# Shaping a nanobody against prephenate dehydrogenase

The binder covers a mostly helical surface of prephenate dehydrogenase, where nonpolar side chains mingle with glutamines and charged residues. All structures and binding outcomes here are computational predictions; none comes from an assay.

Target sequence: MQAIIEKLNENLKVVYRQALDADKKLDELQQQGHGKFASLFTKDAGFGFEAKRFKPYVLDVAADVDALSKSEQLDEEQLKKTVFKLQQLLQLLATFK

Starting nanobody: QVQLQESGGGLVQAGGSLRLSCAASGTSLSINIAGWYRQAPGKEREFVATINVVDYGTYADSVKGRFTISRDNAKNTVYLQMNSLKPEDTAVYYCAVLKYRRGSGEPRVAYWGQGTQVTVSS

Predicted starting complex, target first:
Amino acid sequence: MQAIIEKLNENLKVVYRQALDADKKLDELQQQGHGKFASLFTKDAGFGFEAKRFKPYVLDVAADVDALSKSEQLDEEQLKKTVFKLQQLLQLLATFK
Amino acid sequence: QVQLQESGGGLVQAGGSLRLSCAASGTSLSINIAGWYRQAPGKEREFVATINVVDYGTYADSVKGRFTISRDNAKNTVYLQMNSLKPEDTAVYYCAVLKYRRGSGEPRVAYWGQGTQVTVSS
């Protein structure tokens, strides 16, 4: 349990920094008139909302990790969902310039 | 180009151990799920183990307690430690990288390795 939470937090730190950089680039593109952005993820990506920036998604995953860290027993289904969301962020941010 | 290169297969007596390695290039294992699958003659390819981005391993019931999946992100390599091998473990073992597709909650194999033969004799 604790080792998994440590790994989740390590990944969150990486994702958060990448998301801040990516959101700054998205702001710059919008200021340059580069159009209308689609949401970064559709609702079936497991987030339950849509946003045009990364930060809201990172905060959503952070809330999941916080909930997992406060649970006395590992909730494997919640872990699977949290990792699903986290990996989608990692994958999208890796392709984002 | 994504390439997965397995090594470590061979012939081993029942009760023995083998360690499979899979070196990845063209993709980073630190952002992906990696896994091992196997295919015995005349059977469908079956799941053996996966390891996700937080090092949480999931195993088929038939190998739990005997096999351990691990990875080394610095070497971009995933391993399968196989202990207490049985003749039933004889198969070609395939390394896999799994990704979530947009709109899917289940990961799918995006890339396969070429396979390595494991033969366990009695």
């Amino acid at each position: 349990m604790q080792a998994i939470i440590e790994k989740l937090n390590e990944n969150l730190k990486v994702v958060y920094r990448q998301a801040l950089d990516a959101d700054k680039k998205l702001d710059e593109l919008q200021q340059q008139g580069h159009g209308k952005f689609a949401s970064l993820f559709t609702k079936d990506a497991g987030f339950g909302f849509e946003a045009k920036r990364f930060k809201p998604y990172v905060l959503d995953v952070a809330a999941d990790v916080d909930a997992l860290s406060k649970s006395e027993q590992l909730d494997e289904e919640q872990l699977k969902k949290t990792v699903f969301k986290l990996q989608q962020l990692l994958q999208l941010l890796a392709t984002f310039k | 180009q994504v390439q997965l290169q397995e090594s470590g297969g061979g012939l081993v007596q029942a009760g023995g151990s083998l360690r499979l390695s899979c070196a990845a290039s063209g993709t980073s294992l630190s952002i992906n799920i990696a896994g091992w699958y196997r295919q015995a003659p005349g059977k469908e390819r079956e799941f053996v183990a996966t390891i996700n981005v937080v090092d949480y391993g999931t195993y088929a019931d038939s190998v739990k307690g005997r096999f351990t999946i691990s990875r080394d992100n610095a070497k971009n390599t995933v391993y399968l430690q196989m202990n207490s091998l049985k003749p039933e473990d004889t198969a070609v073992y395939y390394c896999a990288v799994l990704k979530y597709r947009r709109g899917s909650g289940e990961p799918r194999v995006a890339y396969w390795g070429q396979g390595t033969q494991v033969t366990v004799s009695s």

Numbering runs sequentially along each chain, not by an antibody scheme. Each trial edits the binder and is compared with the reference, the best design so far.

## Trial 1

What do Thr58→Glu and Tyr100→Phe do to predicted binding? They improve it. In the binder's CDR3 loop, Phe100 keeps tyrosine's packing against target Phe84, Gln87 and Gln88, and adds packing and a backbone hydrogen bond with Gln91. In CDR2, Glu58 grazes target Lys80, where threonine had no steady contact. A less polar ring and a complementary charge could each help. Both edits enter the reference.

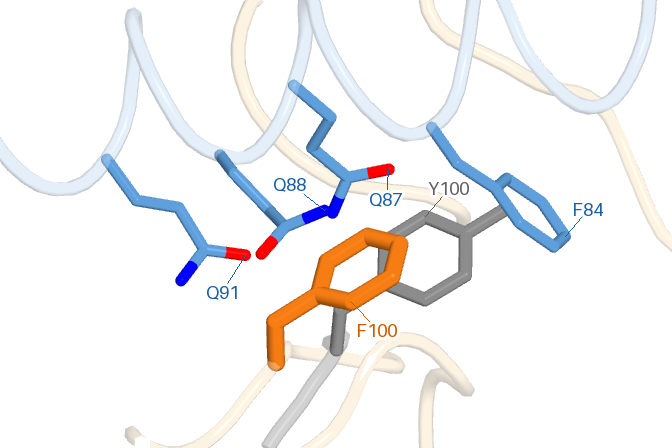
Tyr100→Phe beside target Phe84, Gln87, Gln88 and Gln91, with the old side chain gray, the new orange and the target blue. Throughout, dashed lines are the polar contacts of just the one model drawn; the text counts only contacts that most of the models share.

## Trial 2

Are Val53→His, Phe100→Gln and Gly103→Lys predicted to help or hurt? They hurt badly, leaving no reliable binding pose. In the reference, binder Val53 rests on target Leu90, and Gly103 skims Thr42 and Asp44. Losing nonpolar packing or crowding the glycine's space could be responsible.

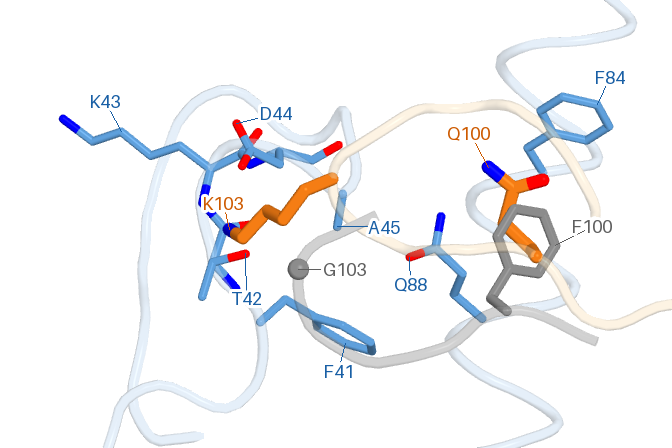
Phe100→Gln and Gly103→Lys laid onto the earlier pose, near target Thr42, Asp44 and Phe84.

## Trial 3

Do Ile33→Leu and Tyr56→Ile push predicted affinity up or down? Down. In CDR1, Ile33 packs against target Phe84 and Gln87, whereas leucine only brushes Gln87 and Gln91. Binder Tyr56 touches target Ile4, Leu74 and Leu79 and hydrogen-bonds to Glu76. Isoleucine, shorter and without a hydroxyl, keeps only Leu79. Either loss may matter.

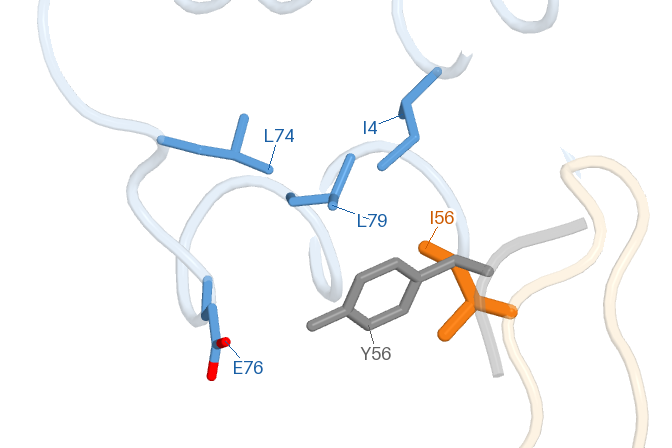
Tyr56→Ile near target Ile4, Leu74, Glu76 and Leu79.

## Trial 4

Is the binder predicted to bind better with Ile33→Glu? No, far worse, and the model cannot place it confidently. Isoleucine lies against target Phe84 and Gln87, neither of which offers a positive charge. Burying a carboxylate there probably costs too much.

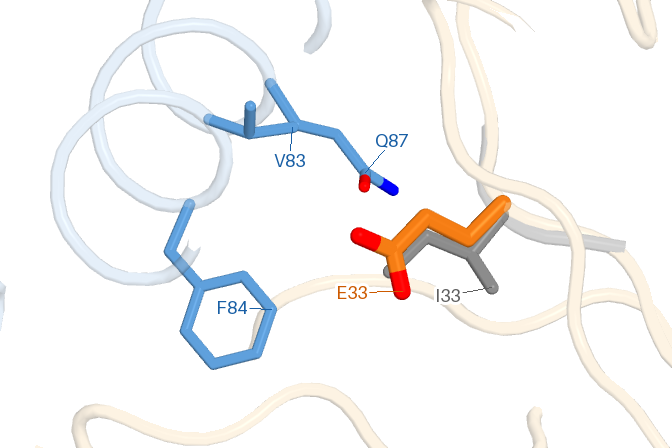
Ile33→Glu laid onto the earlier pose, near target Val83, Phe84 and Gln87.

## Trial 5

Where do Asp55→Glu and Glu58→Asp leave the design in predicted binding? Behind the reference. Binder residue 55 keeps its salt bridge to target Lys7, and residue 58 still grazes Lys80. The charges are unchanged, and the contacts do not explain the decline.

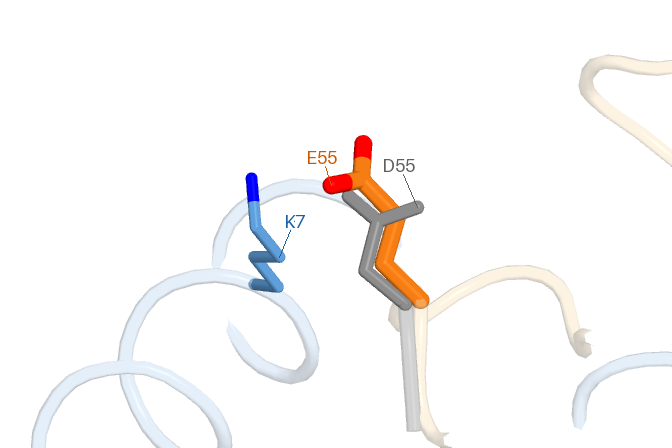
Asp55→Glu beside target Lys7.

## Trial 6

What is the predicted consequence of Phe100→Leu? A decline. Leucine still packs against target Phe84, Gln87 and Gln88 and keeps the backbone bond to Gln91, but no longer packs against that residue. Binder Ile33 also loses target Phe84. A broad, flat ring seems to fill this site better than a branched chain.

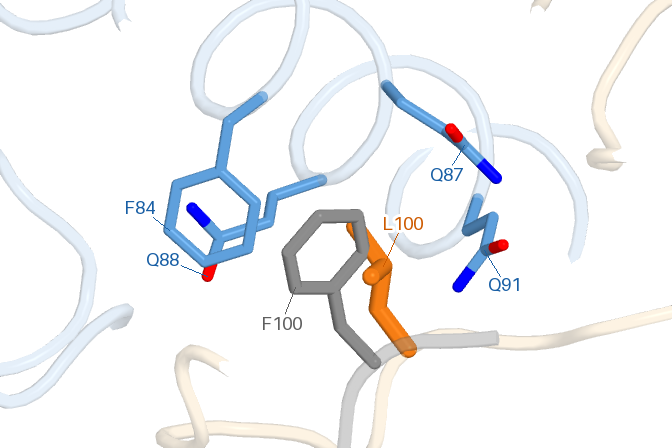
Phe100→Leu among target Phe84, Gln87, Gln88 and Gln91.

## Trial 7

Do Val54→Leu and Arg102→Leu hurt or help predicted binding? They hurt, and the pose becomes uncertain. Binder Val54 nestles against target Lys7 and Leu8, where leucine may be too large. Binder Arg102 hydrogen-bonds to the backbone of target Ser39 and Leu40, which a leucine side chain cannot do.

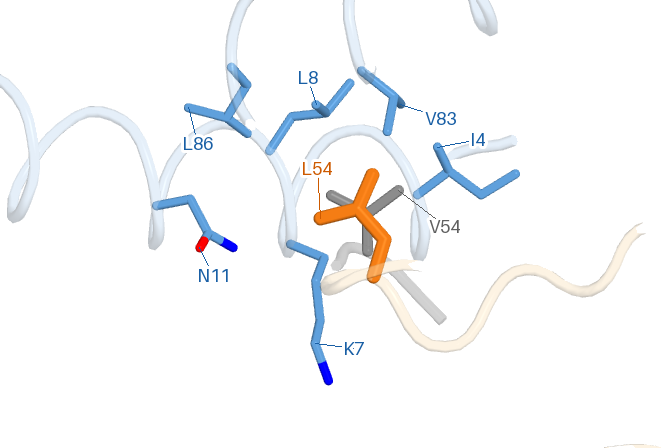
Val54→Leu near target Ile4, Lys7, Leu8 and Val83.

## Trial 8

Which way does predicted affinity move with Asn32→Thr, Phe100→Tyr and Gly103→Asn? Sharply down, with no dependable pose. Binder Asn32 and Gly103 touch the target only lightly in the reference. Tyr100 is compatible with a pose in the starting design, so suspicion leans toward the other edits or the combination.

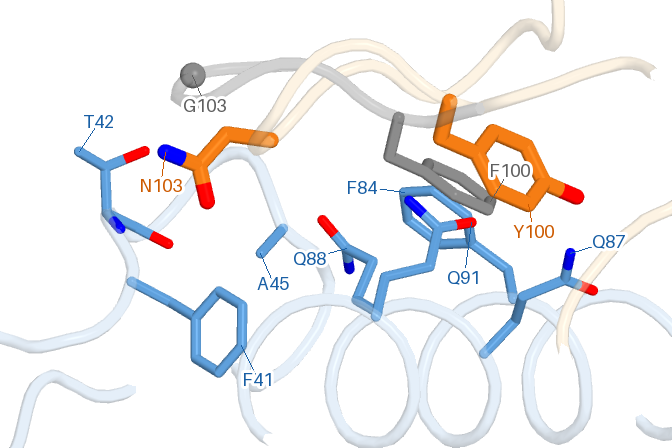
Phe100→Tyr and Gly103→Asn near target Thr42, Phe84 and Gln88.

## Trial 9

Is modelled binding better with Asn32→Arg and Gly105→Thr? No, much worse, and no convincing complex forms. In the reference, binder Gly105 makes a backbone-to-backbone hydrogen bond with target Asp44. Threonine could restrict that loop geometry, while arginine adds bulk near target Gln87 and Gln91.

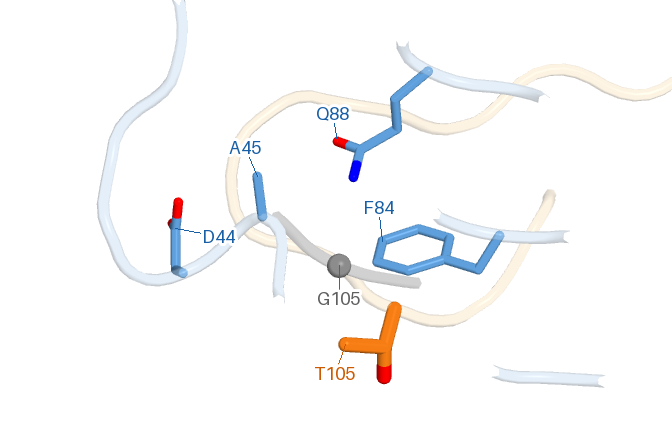
Gly105→Thr near target Asp44, Ala45, Phe84 and Gln88.

## Trial 10

How does the predicted binding of Asn32→Arg with Tyr56→Lys compare? It trails the reference. Binder Lys56 forms a salt bridge with target Glu76 but gives up tyrosine's packing against Ile4, Leu74 and Leu79, apparently a poor trade. Binder Arg32 just brushes target Gln91. Since a pose survives with this arginine, Gly105→Thr is the likelier problem in trial 9.

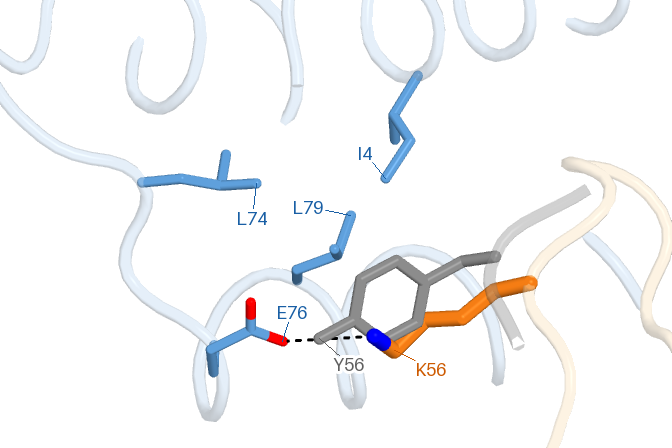
Tyr56→Lys near target Ile4, Leu74, Glu76 and Leu79.

## Trial 11

What follows for predicted binding from Val53→Ile and Pro107→Tyr? A steep decline, without a trustworthy pose. In the reference, binder Val53 packs against target Leu90, and Pro107 against Phe84. Both replacements are larger, so crowding at either site is plausible.

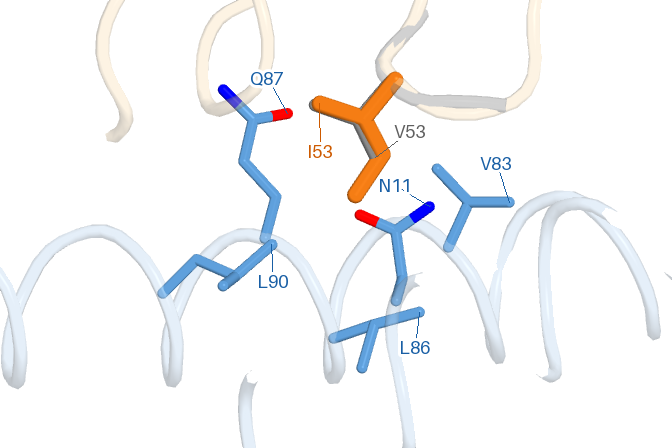
Val53→Ile near target Asn11, Leu86, Gln87 and Leu90.

## Trial 12

Does Phe100→Ser help or hurt in the prediction? It hurts greatly, and the binder finds no secure placement. Small, polar serine cannot cover target Phe84, Gln87, Gln88 and Gln91 as the ring does. With leucine's milder loss, this suggests that the position needs nonpolar bulk.

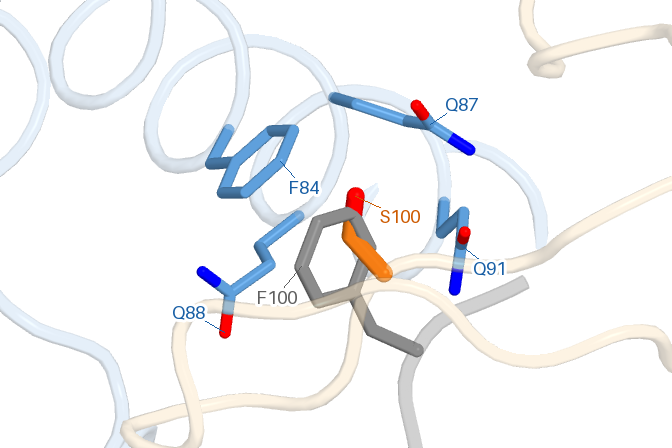
Phe100→Ser laid onto the earlier pose, among target Phe84, Gln87, Gln88 and Gln91.

## Trial 13

Does Ile31→Thr raise or lower expected affinity? Neither, it seems. This CDR1 residue trades packing against target Leu90 for a glancing contact with Gln87, while binder Val53 gains packing against Gln87. Isoleucine's contact appears dispensable in this setting, but with no gain the reference stays.

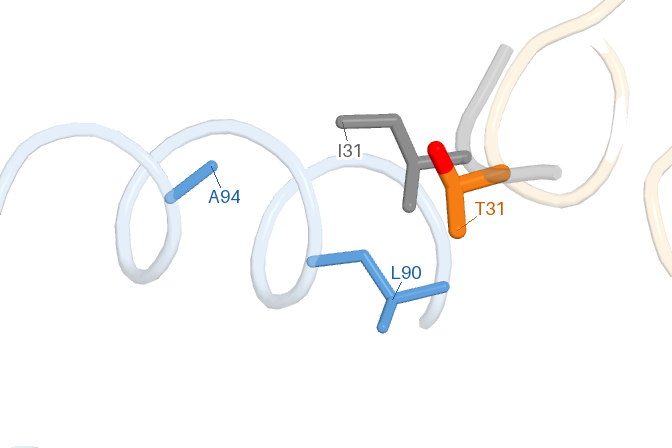
Ile31→Thr near target Leu90 and Ala94.

## Trial 14

Does Asn32→Phe give better predicted binding? Yes, it does. Asparagine only skims target Gln87 and Gln91, whereas the ring packs against Gln91, and binder Ile33 gains a backbone hydrogen bond to Gln87. Though polar, glutamine offers methylene groups and a flat amide for a ring to rest on, which may explain the gain. Phe32 joins the reference.

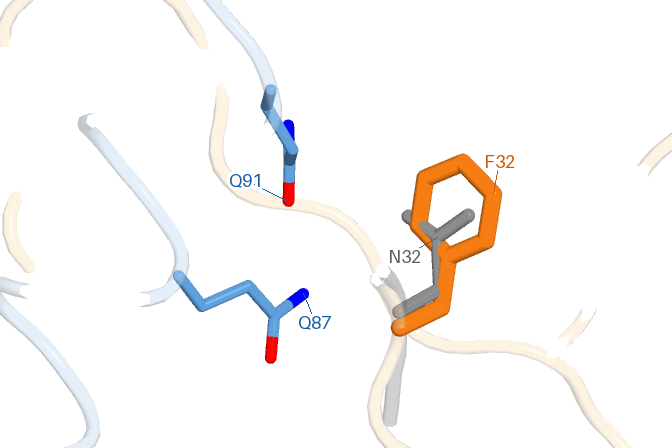
Asn32→Phe beside target Gln87 and Gln91.

## Trial 15

Where does predicted binding stand with Ile33→Phe and Arg102→Gly? Far behind the reference, with the pose in doubt. A ring may not fit where binder Ile33 meets target Phe84 and Gln87. Binder Arg102 has no steady contact in this reference, but glycine could loosen CDR3.

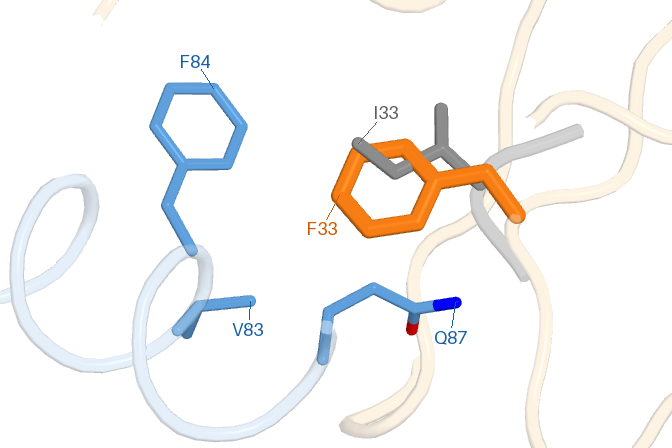
Ile33→Phe near target Val83, Phe84 and Gln87.

## Trial 16

What do Phe32→Met, Phe100→Tyr and Pro107→Val mean for computed binding? A large decline, with no credible pose. The edits remove the binder's ring at 32 from target Gln91 and alter both of CDR3's contacts with Phe84. Their separate effects cannot be told apart.

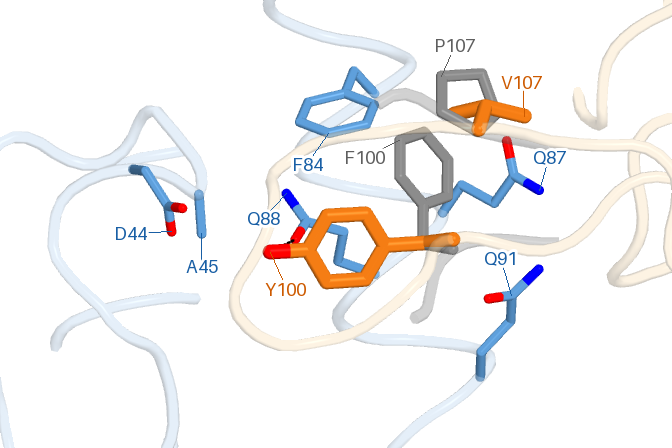
Phe100→Tyr and Pro107→Val near target Phe84, Gln88 and Gln91.

## Trial 17

Are Ile33→Gln, Ser104→Arg and Pro107→Leu expected to hurt or help? They help greatly. Binder Gln33 gives up isoleucine's packing but hydrogen-bonds to target Gln87. Unlike glutamate, its amide can donate as well as accept hydrogen bonds, with no charge to bury.

Binder Arg104, like serine, only grazes the target, though its charge may suit Asp44. Leu107 lacks proline's contact with target Phe84. Elsewhere, binder Ile31 and Val53 gain backbone bonds to target Gln91 and Gln87, respectively. No edit can be credited alone, and all three enter the reference.

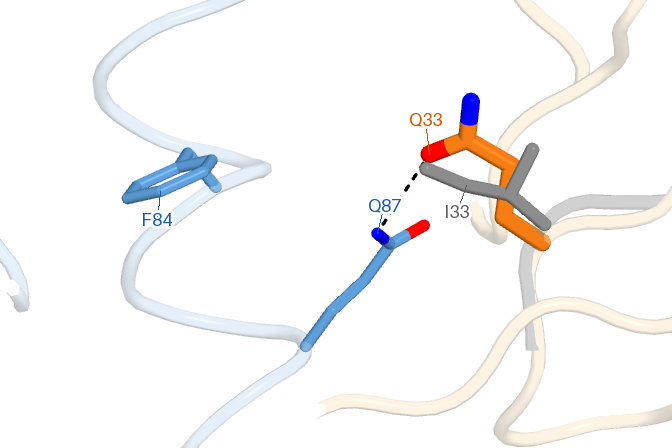
Ile33→Gln beside target Phe84 and Gln87.

## Trial 18

Do Ile31→Val and Arg104→Ser send predicted affinity up or down? Far down. Binder Val31 keeps target Leu90 but loses isoleucine's packing and backbone bond with Gln91. Ser104 still skims target Asp44, without a positive charge. The earlier tolerance of Thr31 hints that the arginine matters, but Ile31 makes more contacts in this reference, so either could be responsible.

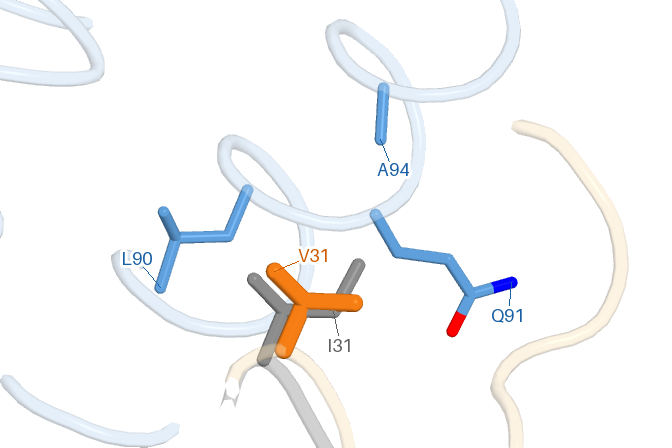
Ile31→Val near target Leu90, Gln91 and Ala94.

## The resulting design

The best design comes from trial 17 and carries Asn32→Phe, Ile33→Gln, Thr58→Glu, Tyr100→Phe, Ser104→Arg and Pro107→Leu. It is predicted to bind far better than the start, with a confidently modelled interface.

Final sequence: QVQLQESGGGLVQAGGSLRLSCAASGTSLSIFQAGWYRQAPGKEREFVATINVVDYGEYADSVKGRFTISRDNAKNTVYLQMNSLKPEDTAVYYCAVLKFRRGRGELRVAYWGQGTQVTVSS

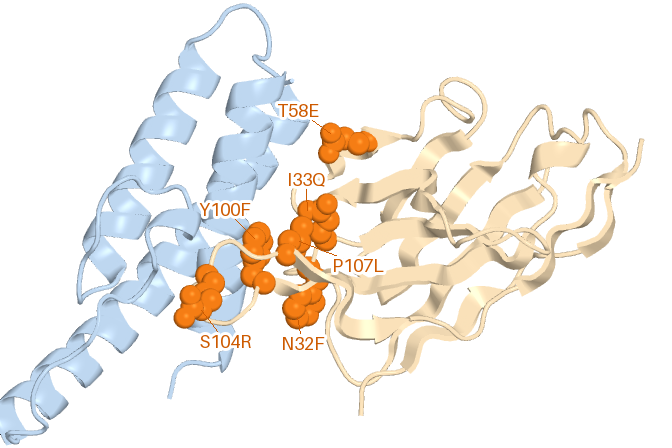
The whole final complex, with the target pale blue, the binder pale orange and side chains that differ from the start as orange spheres.

## What this target wants

The predictions favor covering the target helix from Phe84 to Gln91 with aromatic rings and neutral hydrogen-bonding groups. Binder Phe100 and Phe32 have the clearest support from single edits. Alongside them, Gln33 bonds to target Gln87, while Ile31 and Val53 pack against Leu90.

In CDR2, the favored design places compact Val54 against target Ile4, Lys7 and Leu8, and Tyr56 where it can both pack against Leu79 and bond to Glu76. Binder Asp55 and Glu58 form salt bridges with target Lys7 and Lys80. In CDR3, Arg102 bonds to target Thr95, Arg104 lies near Asp44, and Gly103 and Gly105 use their backbones to bond to Thr42 and Asp44.

The predictions argue against a negative charge at binder position 33 and against leucine or serine at 100. More tentatively, since these edits come only in combinations, they discourage enlarging Val53 or Val54 and replacing Tyr56, Arg102, Arg104 or either of those glycines.